# An antibody Fv against the Glu-bearing helix of aspartate 1-decarboxylase

A glutamate on a short helix is the landmark of this site on aspartate 1-decarboxylase. The starting antibody Fv reaches it with both chains and also touches nearby loops. All structures and binding changes here come from computer prediction, with nothing measured at the bench.

Target: MRLKILRAKLHQATVTHAALNYHGSLTIDPELMAAVGLHPYEAVTVGNAATGLRGETYVIPGVPGQGQIELNGAMARLGTVGDRLIIMAFADLEPQELPGFKPRVVILDQHNRILEVIDSPPIERAWVDQTPLVDSLGLPSH

Starting Fv: VH: EVQLQESGPSLVKPSQTLSLTCSVTGDSIDNITWNWIRKFPGNKLEYMGYISKKGKTYYSPSLKSRISITRDTSKNQHYLQLNSVTSEDTATYYCASNSSLSPFLFAYWGQGTTLTVSS VL: DIVMTQSHKFMSTSVGHRVSITCKASQDIYNMLAWYQQKPGQSPKLLIYWASIRHTGVPDRFTGSGSGTDFTLTISNVQSEDLADYFCQQYSSDPRTFGGGTKLEIK

The two are predicted to dock like this:
Amino acid sequence: MRLKILRAKLHQATVTHAALNYHGSLTIDPELMAAVGLHPYEAVTVGNAATGLRGETYVIPGVPGQGQIELNGAMARLGTVGDRLIIMAFADLEPQELPGFKPRVVILDQHNRILEVIDSPPIERAWVDQTPLVDSLGLPSH
Amino acid sequence: EVQLQESGPSLVKPSQTLSLTCSVTGDSIDNITWNWIRKFPGNKLEYMGYISKKGKTYYSPSLKSRISITRDTSKNQHYLQLNSVTSEDTATYYCASNSSLSPFLFAYWGQGTTLTVSS
Amino acid sequence: DIVMTQSHKFMSTSVGHRVSITCKASQDIYNMLAWYQQKPGQSPKLLIYWASIRHTGVPDRFTGSGSGTDFTLTISNVQSEDLADYFCQQYSSDPRTFGGGTKLEIK
Repeated sequence: MRLKILRAKLHQATVTHAALNYHGSLTIDPELMAAVGLHPYEAVTVGNAATGLRGETYVIPGVPGQGQIELNGAMARLGTVGDRLIIMAFADLEPQELPGFKPRVVILDQHNRILEVIDSPPIERAWVDQTPLVDSLGLPSH
Repeated sequence: EVQLQESGPSLVKPSQTLSLTCSVTGDSIDNITWNWIRKFPGNKLEYMGYISKKGKTYYSPSLKSRISITRDTSKNQHYLQLNSVTSEDTATYYCASNSSLSPFLFAYWGQGTTLTVSS
Repeated sequence: DIVMTQSHKFMSTSVGHRVSITCKASQDIYNMLAWYQQKPGQSPKLLIYWASIRHTGVPDRFTGSGSGTDFTLTISNVQSEDLADYFCQQYSSDPRTFGGGTKLEIK
């Protein structure tokens, strides 16, 4: 039996481009991919906070430092420039792989800069340990 | 492209306060933290702290009782103040700014200014 | 504080060769690691961040690898201008901390 467990999340990613006449995919800045451990061609679930629409696609890397979040092809129907997305990847884990597992979660500002890197507790401590660790990265406040 | 320049005295006596200025030009919306780092004789680097565009400060715990970082937005300058210096504060002092999407990196550095604490 | 250890203070190589500089973190820092180059008489220059992403303008002969606690900066086809000190830096936890540096000498 394998469980589908959240592995990576980019929270509030701002759409920078949407192009219907292109191959269906989601372009993400490689810095953001690295921050949550996403790989090229990895499958992601995308939710649009503005419209409630959801879709699945694969990720391709953009240019580092540009802050790209681009809806390509049919994904362009999911939202428009300026919309805030929740981008998630999941791992299929056997129960024996659960101890110590924790997702990588990053909160973005409206310019797709990293606002916060969440130090999630491992699964066995997540039942009671809900402490955010924003200060550990020295991130400036908005 | 952002450019940074440190200025201040090259010699300070023990127990005095060190005061350094970082002058900034060519910054953009992407430069959101202004950091101070020092390099000791013997080649060891130490992160000292930052001030953000919104005025939030962070100070490394080893310096927290002695350090102050402030800014003057009209002059586009940031200031390092380190109280009660000793010979152990002799170092080259750099100011630095972040780049791109990761505010905790040091992509742009000033040329550095060497400060000696001596009687 | 997270201690960053660069086990070799000095390394020597020749133009056209390959060299690898190592860095070890005292605890898991994921991929939250940067490499800096400091040439004689110059300020540090960001080379690599997120363990493997090259900063703008950095030649592709510089590659970063590793995750967790063990990291490597590899310089292929070393050039004479690569004479410098190389520092790793973690940004997983404040205070951000640097390795002790590795001085690369070119014969």

Numbering runs sequentially along each chain, without an antibody numbering scheme. The landmark is the target's Glu31.

## CDR-H3 and its surroundings

Trial 1 changes heavy-chain lysine 53 to aspartate, serine 99 to leucine and serine 100 to arginine, plus light-chain tyrosine 30 to serine. The first two have no steady contact, the third hydrogen-bonds to the target's Glu31, and the tyrosine grazes the target's Lys102 and Arg104. Taken together, these mutations tend to improve predicted binding, and all four are carried forward.

Heavy-chain Arg100 now hydrogen-bonds to the target's Gly65 backbone, and light-chain Ser30 to the target's Arg104. Heavy-chain Leu99 brushes the target's Glu31, while heavy-chain Asp53 stays free. The new bonds may outweigh the losses, which include heavy-chain Ile29's backbone bond to the target's Arg113, but no mutation can be credited alone.

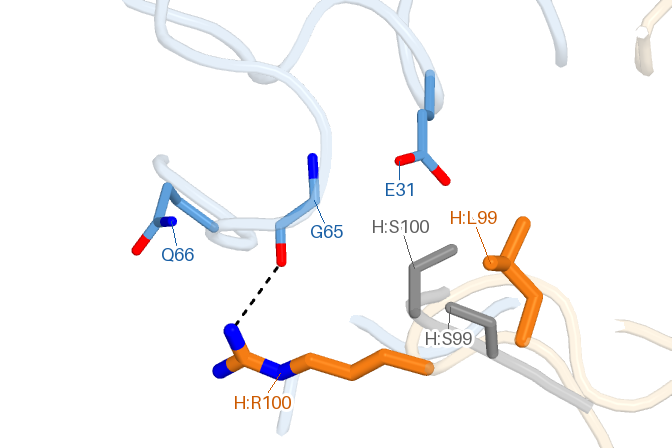
Heavy-chain serine 100 to arginine and serine 99 to leucine near target Glu31, Gly65 and Gln66, with old side chains gray, new ones orange and the target blue. Dashes in these pictures mark polar contacts in a single prediction; the discussion ignores those that don't recur across predictions.

Trial 2 changes heavy-chain leucine 101 to tyrosine, serine 102 to alanine and phenylalanine 104 to isoleucine, plus light-chain asparagine 31 to arginine. The leucine nestles among the target's Asp29, Glu31, Leu32, Gly65 and Gly67, with a backbone bond to Ile114. The serine grazes the target's Glu31 and Ile114, the phenylalanine rests on that Ile114, and the asparagine hydrogen-bonds to the target's Arg104 and Ala34 backbone.

The prediction places this variant far below the best design so far. No reliable pose emerges, although arginine beside the target's Arg104 could plausibly bring charge repulsion.

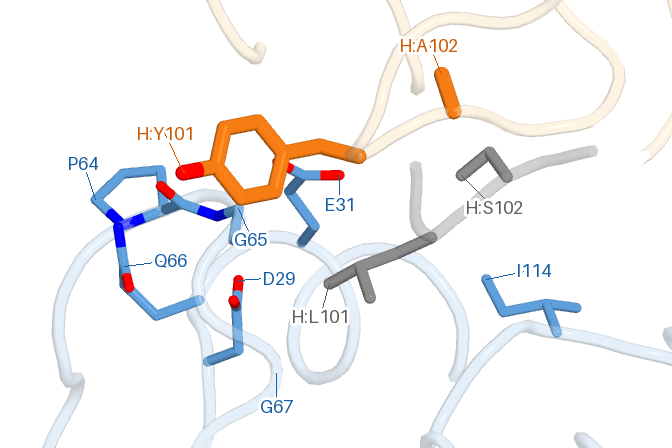
Heavy-chain leucine 101 to tyrosine and serine 102 to alanine, laid onto the earlier pose near target Asp29, Glu31 and Ile114.

Trial 3 changes heavy-chain leucine 99 to aspartate and phenylalanine 104 to isoleucine, plus light-chain tyrosine 49 to glutamine and isoleucine 53 to tyrosine. On the target, these respectively brush Glu31, rest on Ile114, lie against and hydrogen-bond to Glu31, and touch Ala34. Predicted affinity drops sharply, and the Fv cannot be placed with confidence. Removing the glutamate's bonding partner while adding an acid nearby may be part of the cause.

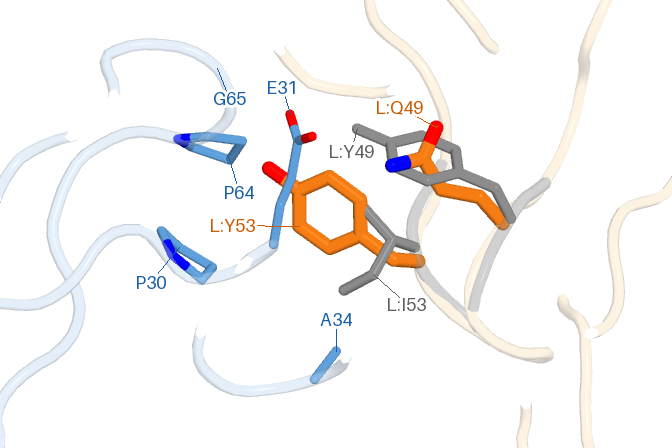
Light-chain isoleucine 53 to tyrosine and tyrosine 49 to glutamine, laid onto the earlier pose near target Pro30, Glu31 and Ala34.

Trial 4 changes heavy-chain isoleucine 32 to tryptophan, leucine 99 to histidine and phenylalanine 104 to leucine, whose original side chains meet the target's Arg113, Glu31 and Ile114 respectively. It also changes light-chain tryptophan 50 to valine, where the ring covers the target's Ala34, Ala35 and Ile114. This Fv is predicted to engage far less tightly than the best design so far. Its pose is uncertain, but valine probably cannot cover what the broad ring does.

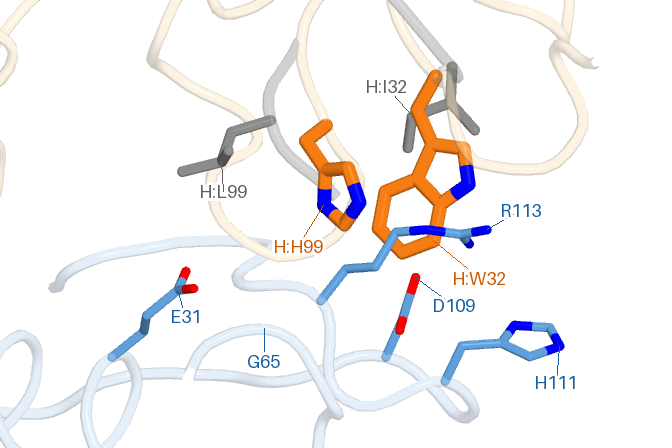
Heavy-chain isoleucine 32 to tryptophan and leucine 99 to histidine, laid onto the earlier pose near target Glu31, His111 and Arg113.

Trial 5 changes heavy-chain aspartate 30 to tyrosine, arginine 100 to aspartate and proline 103 to phenylalanine, plus light-chain isoleucine 53 to leucine. The aspartate now has no steady contact, while the others meet the target's Gly65 backbone, Ile114 (lightly) and Ala34. Consider the four together, and modelled binding gets much worse. No dependable pose appears, though reversing a charge near the target's Glu31 is a reasonable suspect.

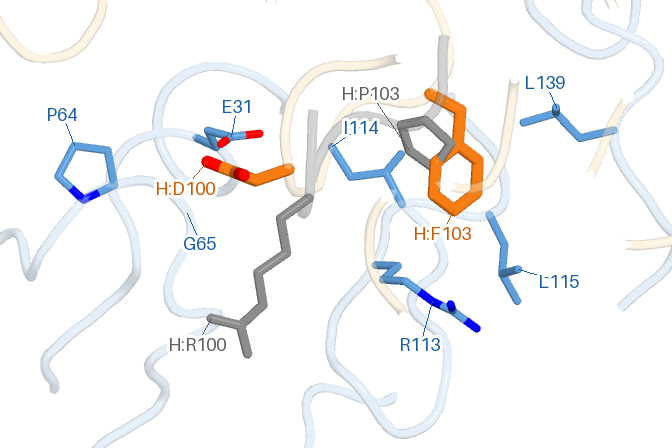
Heavy-chain proline 103 to phenylalanine and arginine 100 to aspartate near target Glu31, Gly65 and Ile114.

Trial 6 changes heavy-chain leucine 99 to asparagine and serine 102 to lysine, plus light-chain serine 30 to leucine and tyrosine 49 to leucine. Both heavy-chain residues graze the target's Glu31, and the light-chain pair hydrogen-bond to its Arg104 and Glu31. The computed ranking falls far below the best design so far, without a trustworthy pose. Neither new leucine can make a side-chain hydrogen bond, which may matter.

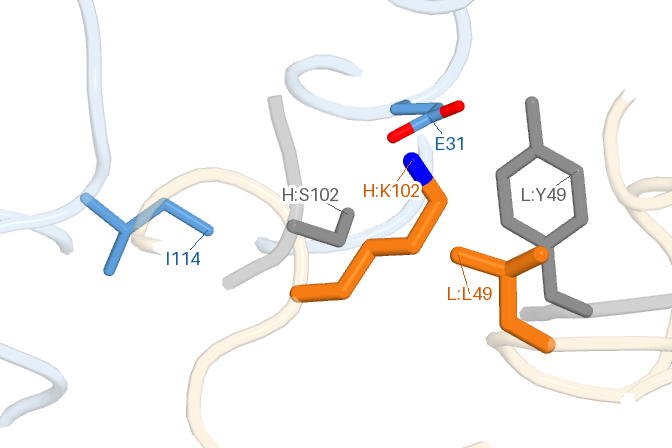
Light-chain tyrosine 49 to leucine and heavy-chain serine 102 to lysine near target Glu31 and Ile114.

Trial 7 changes heavy-chain isoleucine 32 to threonine, leucine 99 to tyrosine, serine 102 to aspartate and phenylalanine 104 to isoleucine. Between them, the original residues touch the target's Arg113, Glu31 and Ile114. Expected affinity weakens greatly, and the placement is unresolved. The new aspartate may sit uncomfortably between the target's acid and its nonpolar Ile114.

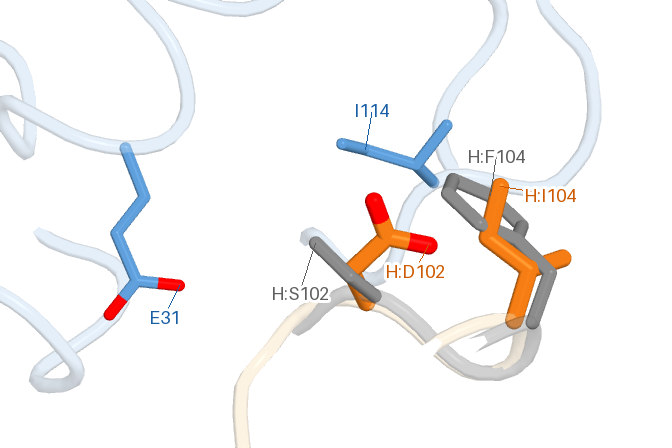
Heavy-chain phenylalanine 104 to isoleucine and serine 102 to aspartate, laid onto the earlier pose near target Glu31 and Ile114.

Trial 8 changes heavy-chain aspartate 30 to glutamate, serine 102 to tyrosine, proline 103 to tyrosine and phenylalanine 104 to isoleucine. The aspartate is free, and the other three border the target's Ile114. The resulting Fv is modelled as binding far less tightly than the best design so far. There is no convincing pose to inspect, but adding two rings and removing a proline could reshape CDR-H3.

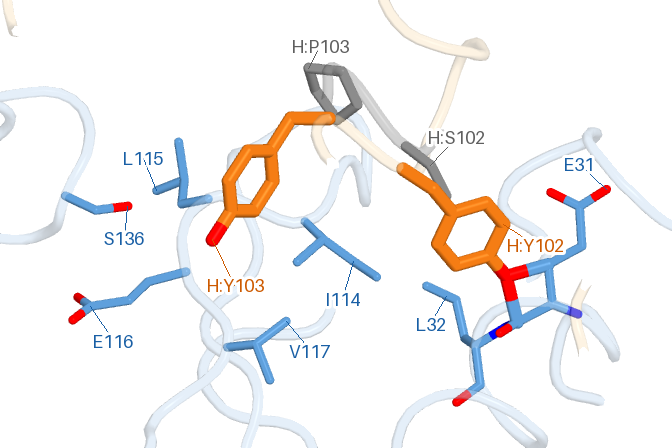
Heavy-chain serine 102 to tyrosine and proline 103 to tyrosine near target Glu31, Leu32 and Ile114.

Trial 9 changes heavy-chain arginine 100 to lysine, leucine 101 to glycine and phenylalanine 104 to serine, plus light-chain tyrosine 49 to valine. These hold the target's Gly65 backbone, the niche by Leu32, Ile114 and Glu31 respectively. The combination tends to worsen predicted binding severely, leaving no settled pose. Stripping so much side-chain surface from the interface is a likely reason.

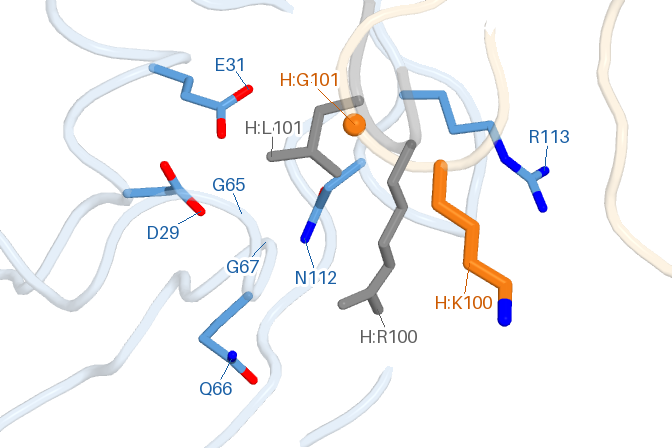
Heavy-chain leucine 101 to glycine and arginine 100 to lysine, laid onto the earlier pose near target Asp29, Glu31 and Gly65.

## CDR-H1 and the loop around the target's Arg113

Trial 10 changes heavy-chain aspartate 30 to threonine, isoleucine 32 to asparagine and proline 103 to isoleucine, plus light-chain serine 52 to glutamate. The isoleucine leans on the target's Arg113, the proline skims its Ile114, and the other two are free. The prediction puts this variant below the best design so far.

The pose shifts, heavy-chain Asn32 makes no steady contact, and light-chain Trp50 leaves the target's Ile114. Heavy-chain Ile103 only grazes the target's Ile114 and Leu115, so lost nonpolar contact may explain the decline.

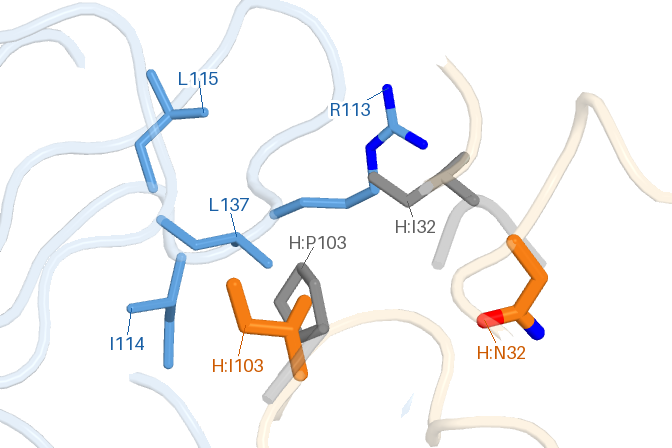
Heavy-chain proline 103 to isoleucine and isoleucine 32 to asparagine near target Arg113, Ile114 and Leu115.

Trial 11 changes heavy-chain isoleucine 29 to valine, aspartate 30 to asparagine and leucine 101 to tyrosine, plus light-chain tyrosine 49 to leucine. The isoleucine grazes the target's Arg113, the aspartate is free, the leucine fills its niche, and the tyrosine bonds to the target's Glu31. Predicted affinity is much weaker.

Heavy-chain Tyr101 lies against the target's Gly65, Gln66, Gly67, Asn112 and Arg113, giving up Asp29, Glu31, Leu32 and the backbone bond to Ile114. The ring seems not to fit where leucine does. Light-chain Leu49 touches the target's Glu31 without a hydrogen bond, and heavy-chain Arg100 loses its bond to the target's Gly65.

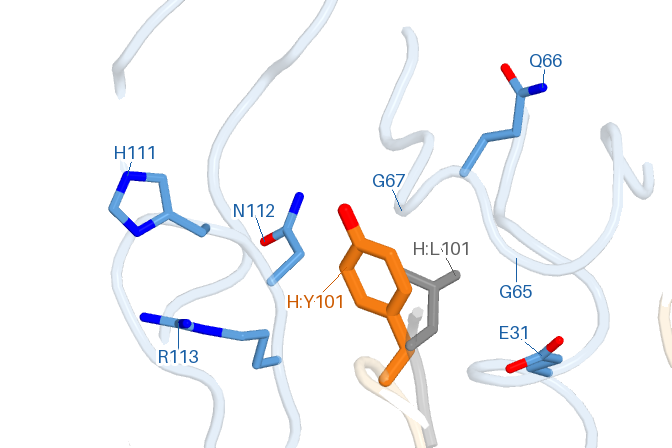
Heavy-chain leucine 101 to tyrosine near target Gly65, Gln66, Gly67, Asn112 and Arg113.

Trial 12 changes heavy-chain aspartate 30 to tryptophan, arginine 100 to glycine and leucine 101 to glutamine, plus light-chain serine 30 to tyrosine. Apart from the free aspartate, these hold the target's Gly65 backbone, the niche by Leu32, and Arg104. This Fv is expected to engage far less tightly than the best design so far, and its position is doubtful. Glycine removes the bonding side chain, and glutamine may be too polar for the niche.

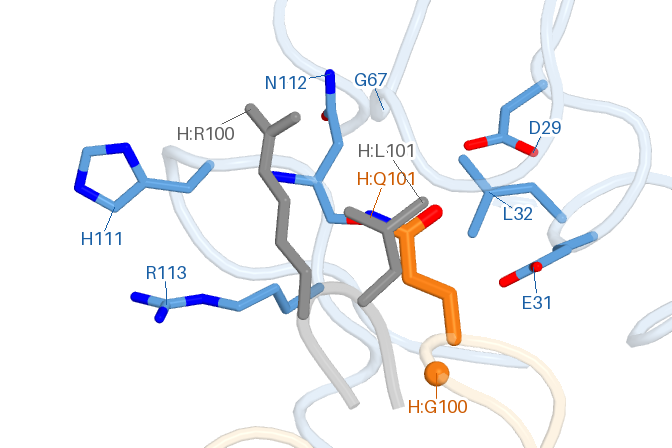
Heavy-chain leucine 101 to glutamine and arginine 100 to glycine near target Asp29, Glu31, Leu32 and Gly67.

Trial 13 changes heavy-chain isoleucine 32 to leucine, leucine 99 to proline, leucine 101 to phenylalanine and phenylalanine 104 to proline. The originals meet the target's Arg113, Glu31, the niche by Leu32, and Ile114. Together the mutations worsen modelled binding greatly and yield no credible pose. Two new prolines could distort CDR-H3, so the phenylalanine cannot be judged separately.

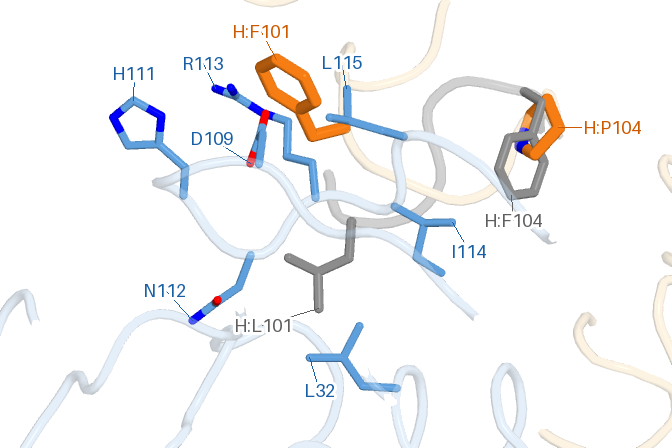
Heavy-chain leucine 101 to phenylalanine and phenylalanine 104 to proline, laid onto the earlier pose near target Leu32, Arg113 and Ile114.

## The light-chain loops and their heavy-chain neighbors

Trial 14 changes heavy-chain aspartate 30 to threonine, plus light-chain methionine 32 to glutamine, serine 52 to glutamate and isoleucine 53 to leucine. The methionine touches the target's Val117, the isoleucine its Ala34, and the others are free. The computed ranking rises above the best design so far, and all four mutations are kept.

Light-chain Gln32 still touches the target's Val117, and light-chain Leu53 reaches its Glu31 as well as Ala34. Light-chain Asp28 gains a salt bridge to the target's Lys102, while light-chain Asn31 adds a bond to the target's Ala35 backbone and rests against its Arg104. The new threonine and glutamate remain free. A better-seated light chain may explain the gain. Three of these mutations also appear in trials 5 or 10, so a losing set does not condemn every member.

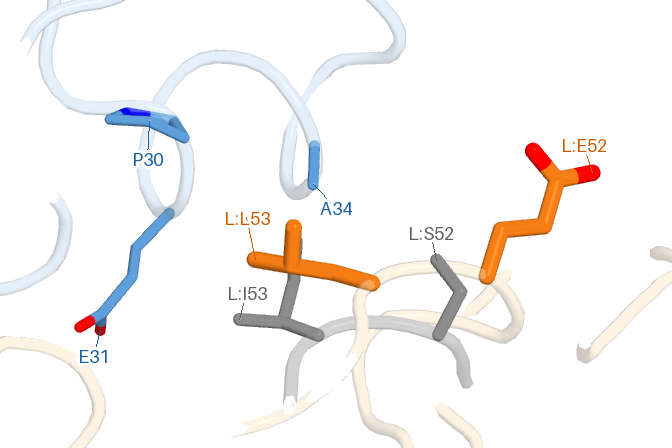
Light-chain isoleucine 53 to leucine and serine 52 to glutamate near target Pro30, Glu31 and Ala34.

Trial 15 changes heavy-chain isoleucine 32 to asparagine, leucine 99 to tyrosine and phenylalanine 104 to glycine, plus light-chain aspartate 94 to leucine. The heavy-chain residues meet the target's Arg113, Glu31 (lightly) and Ile114, and the aspartate is free. Predicted affinity weakens.

The pose shifts, and heavy-chain Asn32 and Gly104 make no steady contact. Heavy-chain Arg100 trades its bonds to the target's Gly65 and Gln66 backbone for a salt bridge with Glu31, which apparently does not make up for the losses.

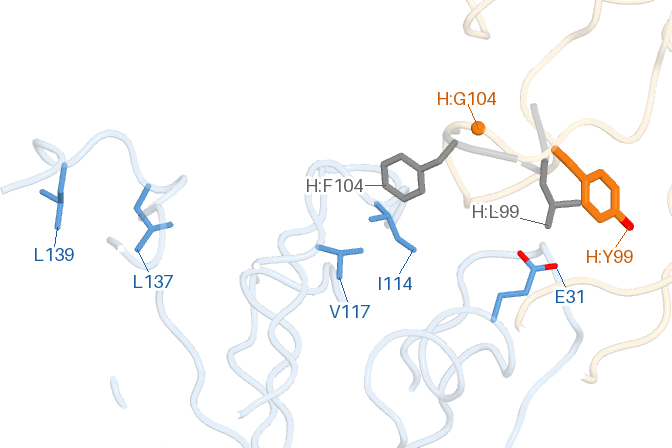
Heavy-chain phenylalanine 104 to glycine and leucine 99 to tyrosine near target Glu31, Ile114 and Val117.

Trial 16 changes heavy-chain lysine 54 to tyrosine and phenylalanine 104 to serine, plus light-chain tryptophan 50 to tyrosine and serine 93 to glycine. The phenylalanine rests on the target's Ile114, the tryptophan spans its Ala34, Ala35, Ile114 and Val117, and the others are free. This Fv is predicted to bind far less tightly than the best design so far.

In the shifted pose, light-chain Tyr50 touches only the target's helix, heavy-chain Ser104 has no steady partner, and the salt bridge to the target's Lys102 is gone. Heavy-chain Tyr54 picks up the target's Gly138, but uncovering the target's Ile114 and Val117 probably costs more.

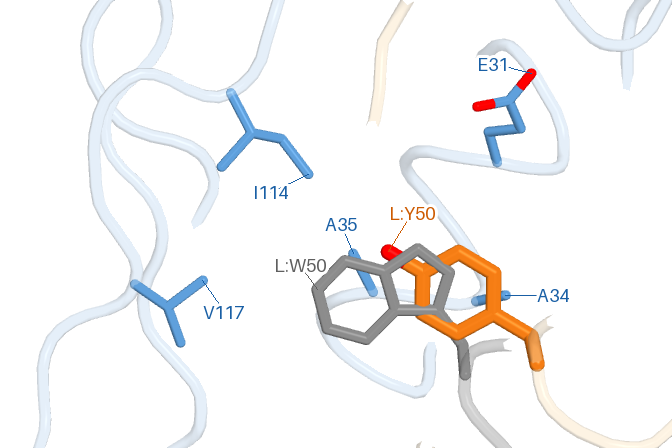
Light-chain tryptophan 50 to tyrosine near target Glu31, Ala34, Ala35, Ile114 and Val117.

## The whole interface

The overall best is the trial 14 design, which includes the trial 1 mutations. It is predicted to bind far better than the start, with moderate confidence in the interface.

Final Fv: VH: EVQLQESGPSLVKPSQTLSLTCSVTGDSITNITWNWIRKFPGNKLEYMGYISDKGKTYYSPSLKSRISITRDTSKNQHYLQLNSVTSEDTATYYCASNLRLSPFLFAYWGQGTTLTVSS VL: DIVMTQSHKFMSTSVGHRVSITCKASQDISNQLAWYQQKPGQSPKLLIYWAELRHTGVPDRFTGSGSGTDFTLTISNVQSEDLADYFCQQYSSDPRTFGGGTKLEIK

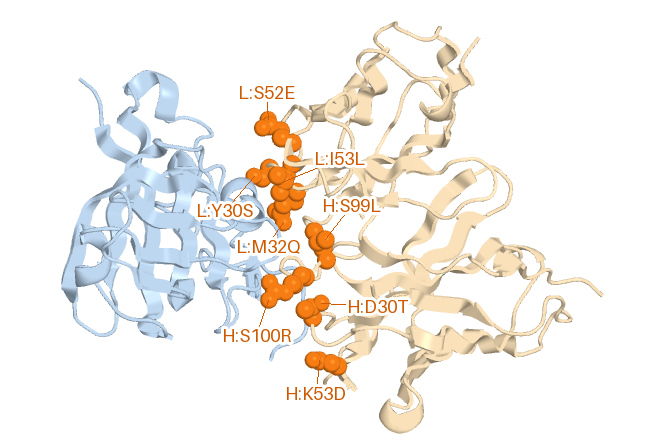
The final complex, with the target pale blue, the Fv pale orange and side chains that differ from the start as orange spheres.

Because every trial changes several residues, these preferences are inferences. The predictions favor leucine at heavy-chain 101, filling the niche by the target's Leu32 and pairing backbones with its Ile114. Next door, they favor heavy-chain Arg100 reaching the target's Gly65 and Gln66 backbone.

They also favor nonpolar cover: heavy-chain Phe104 on the target's Ile114, heavy-chain Ile32 on its Arg113, and light-chain Trp50 spanning from its helix to Val117. The target's Glu31 suits a hydrogen-bonding ring, light-chain Tyr49, with light-chain Leu53 alongside. At the edge, light-chain Asn31 bonds to the target's helix backbone, and light-chain Asp28 complements its Lys102.

The predictions disfavor sets that put rings, glutamine or glycine at heavy-chain 101, add acids at heavy-chain 99, 100 or 102, or replace the aromatics at heavy-chain 104 and light-chain 49 and 50.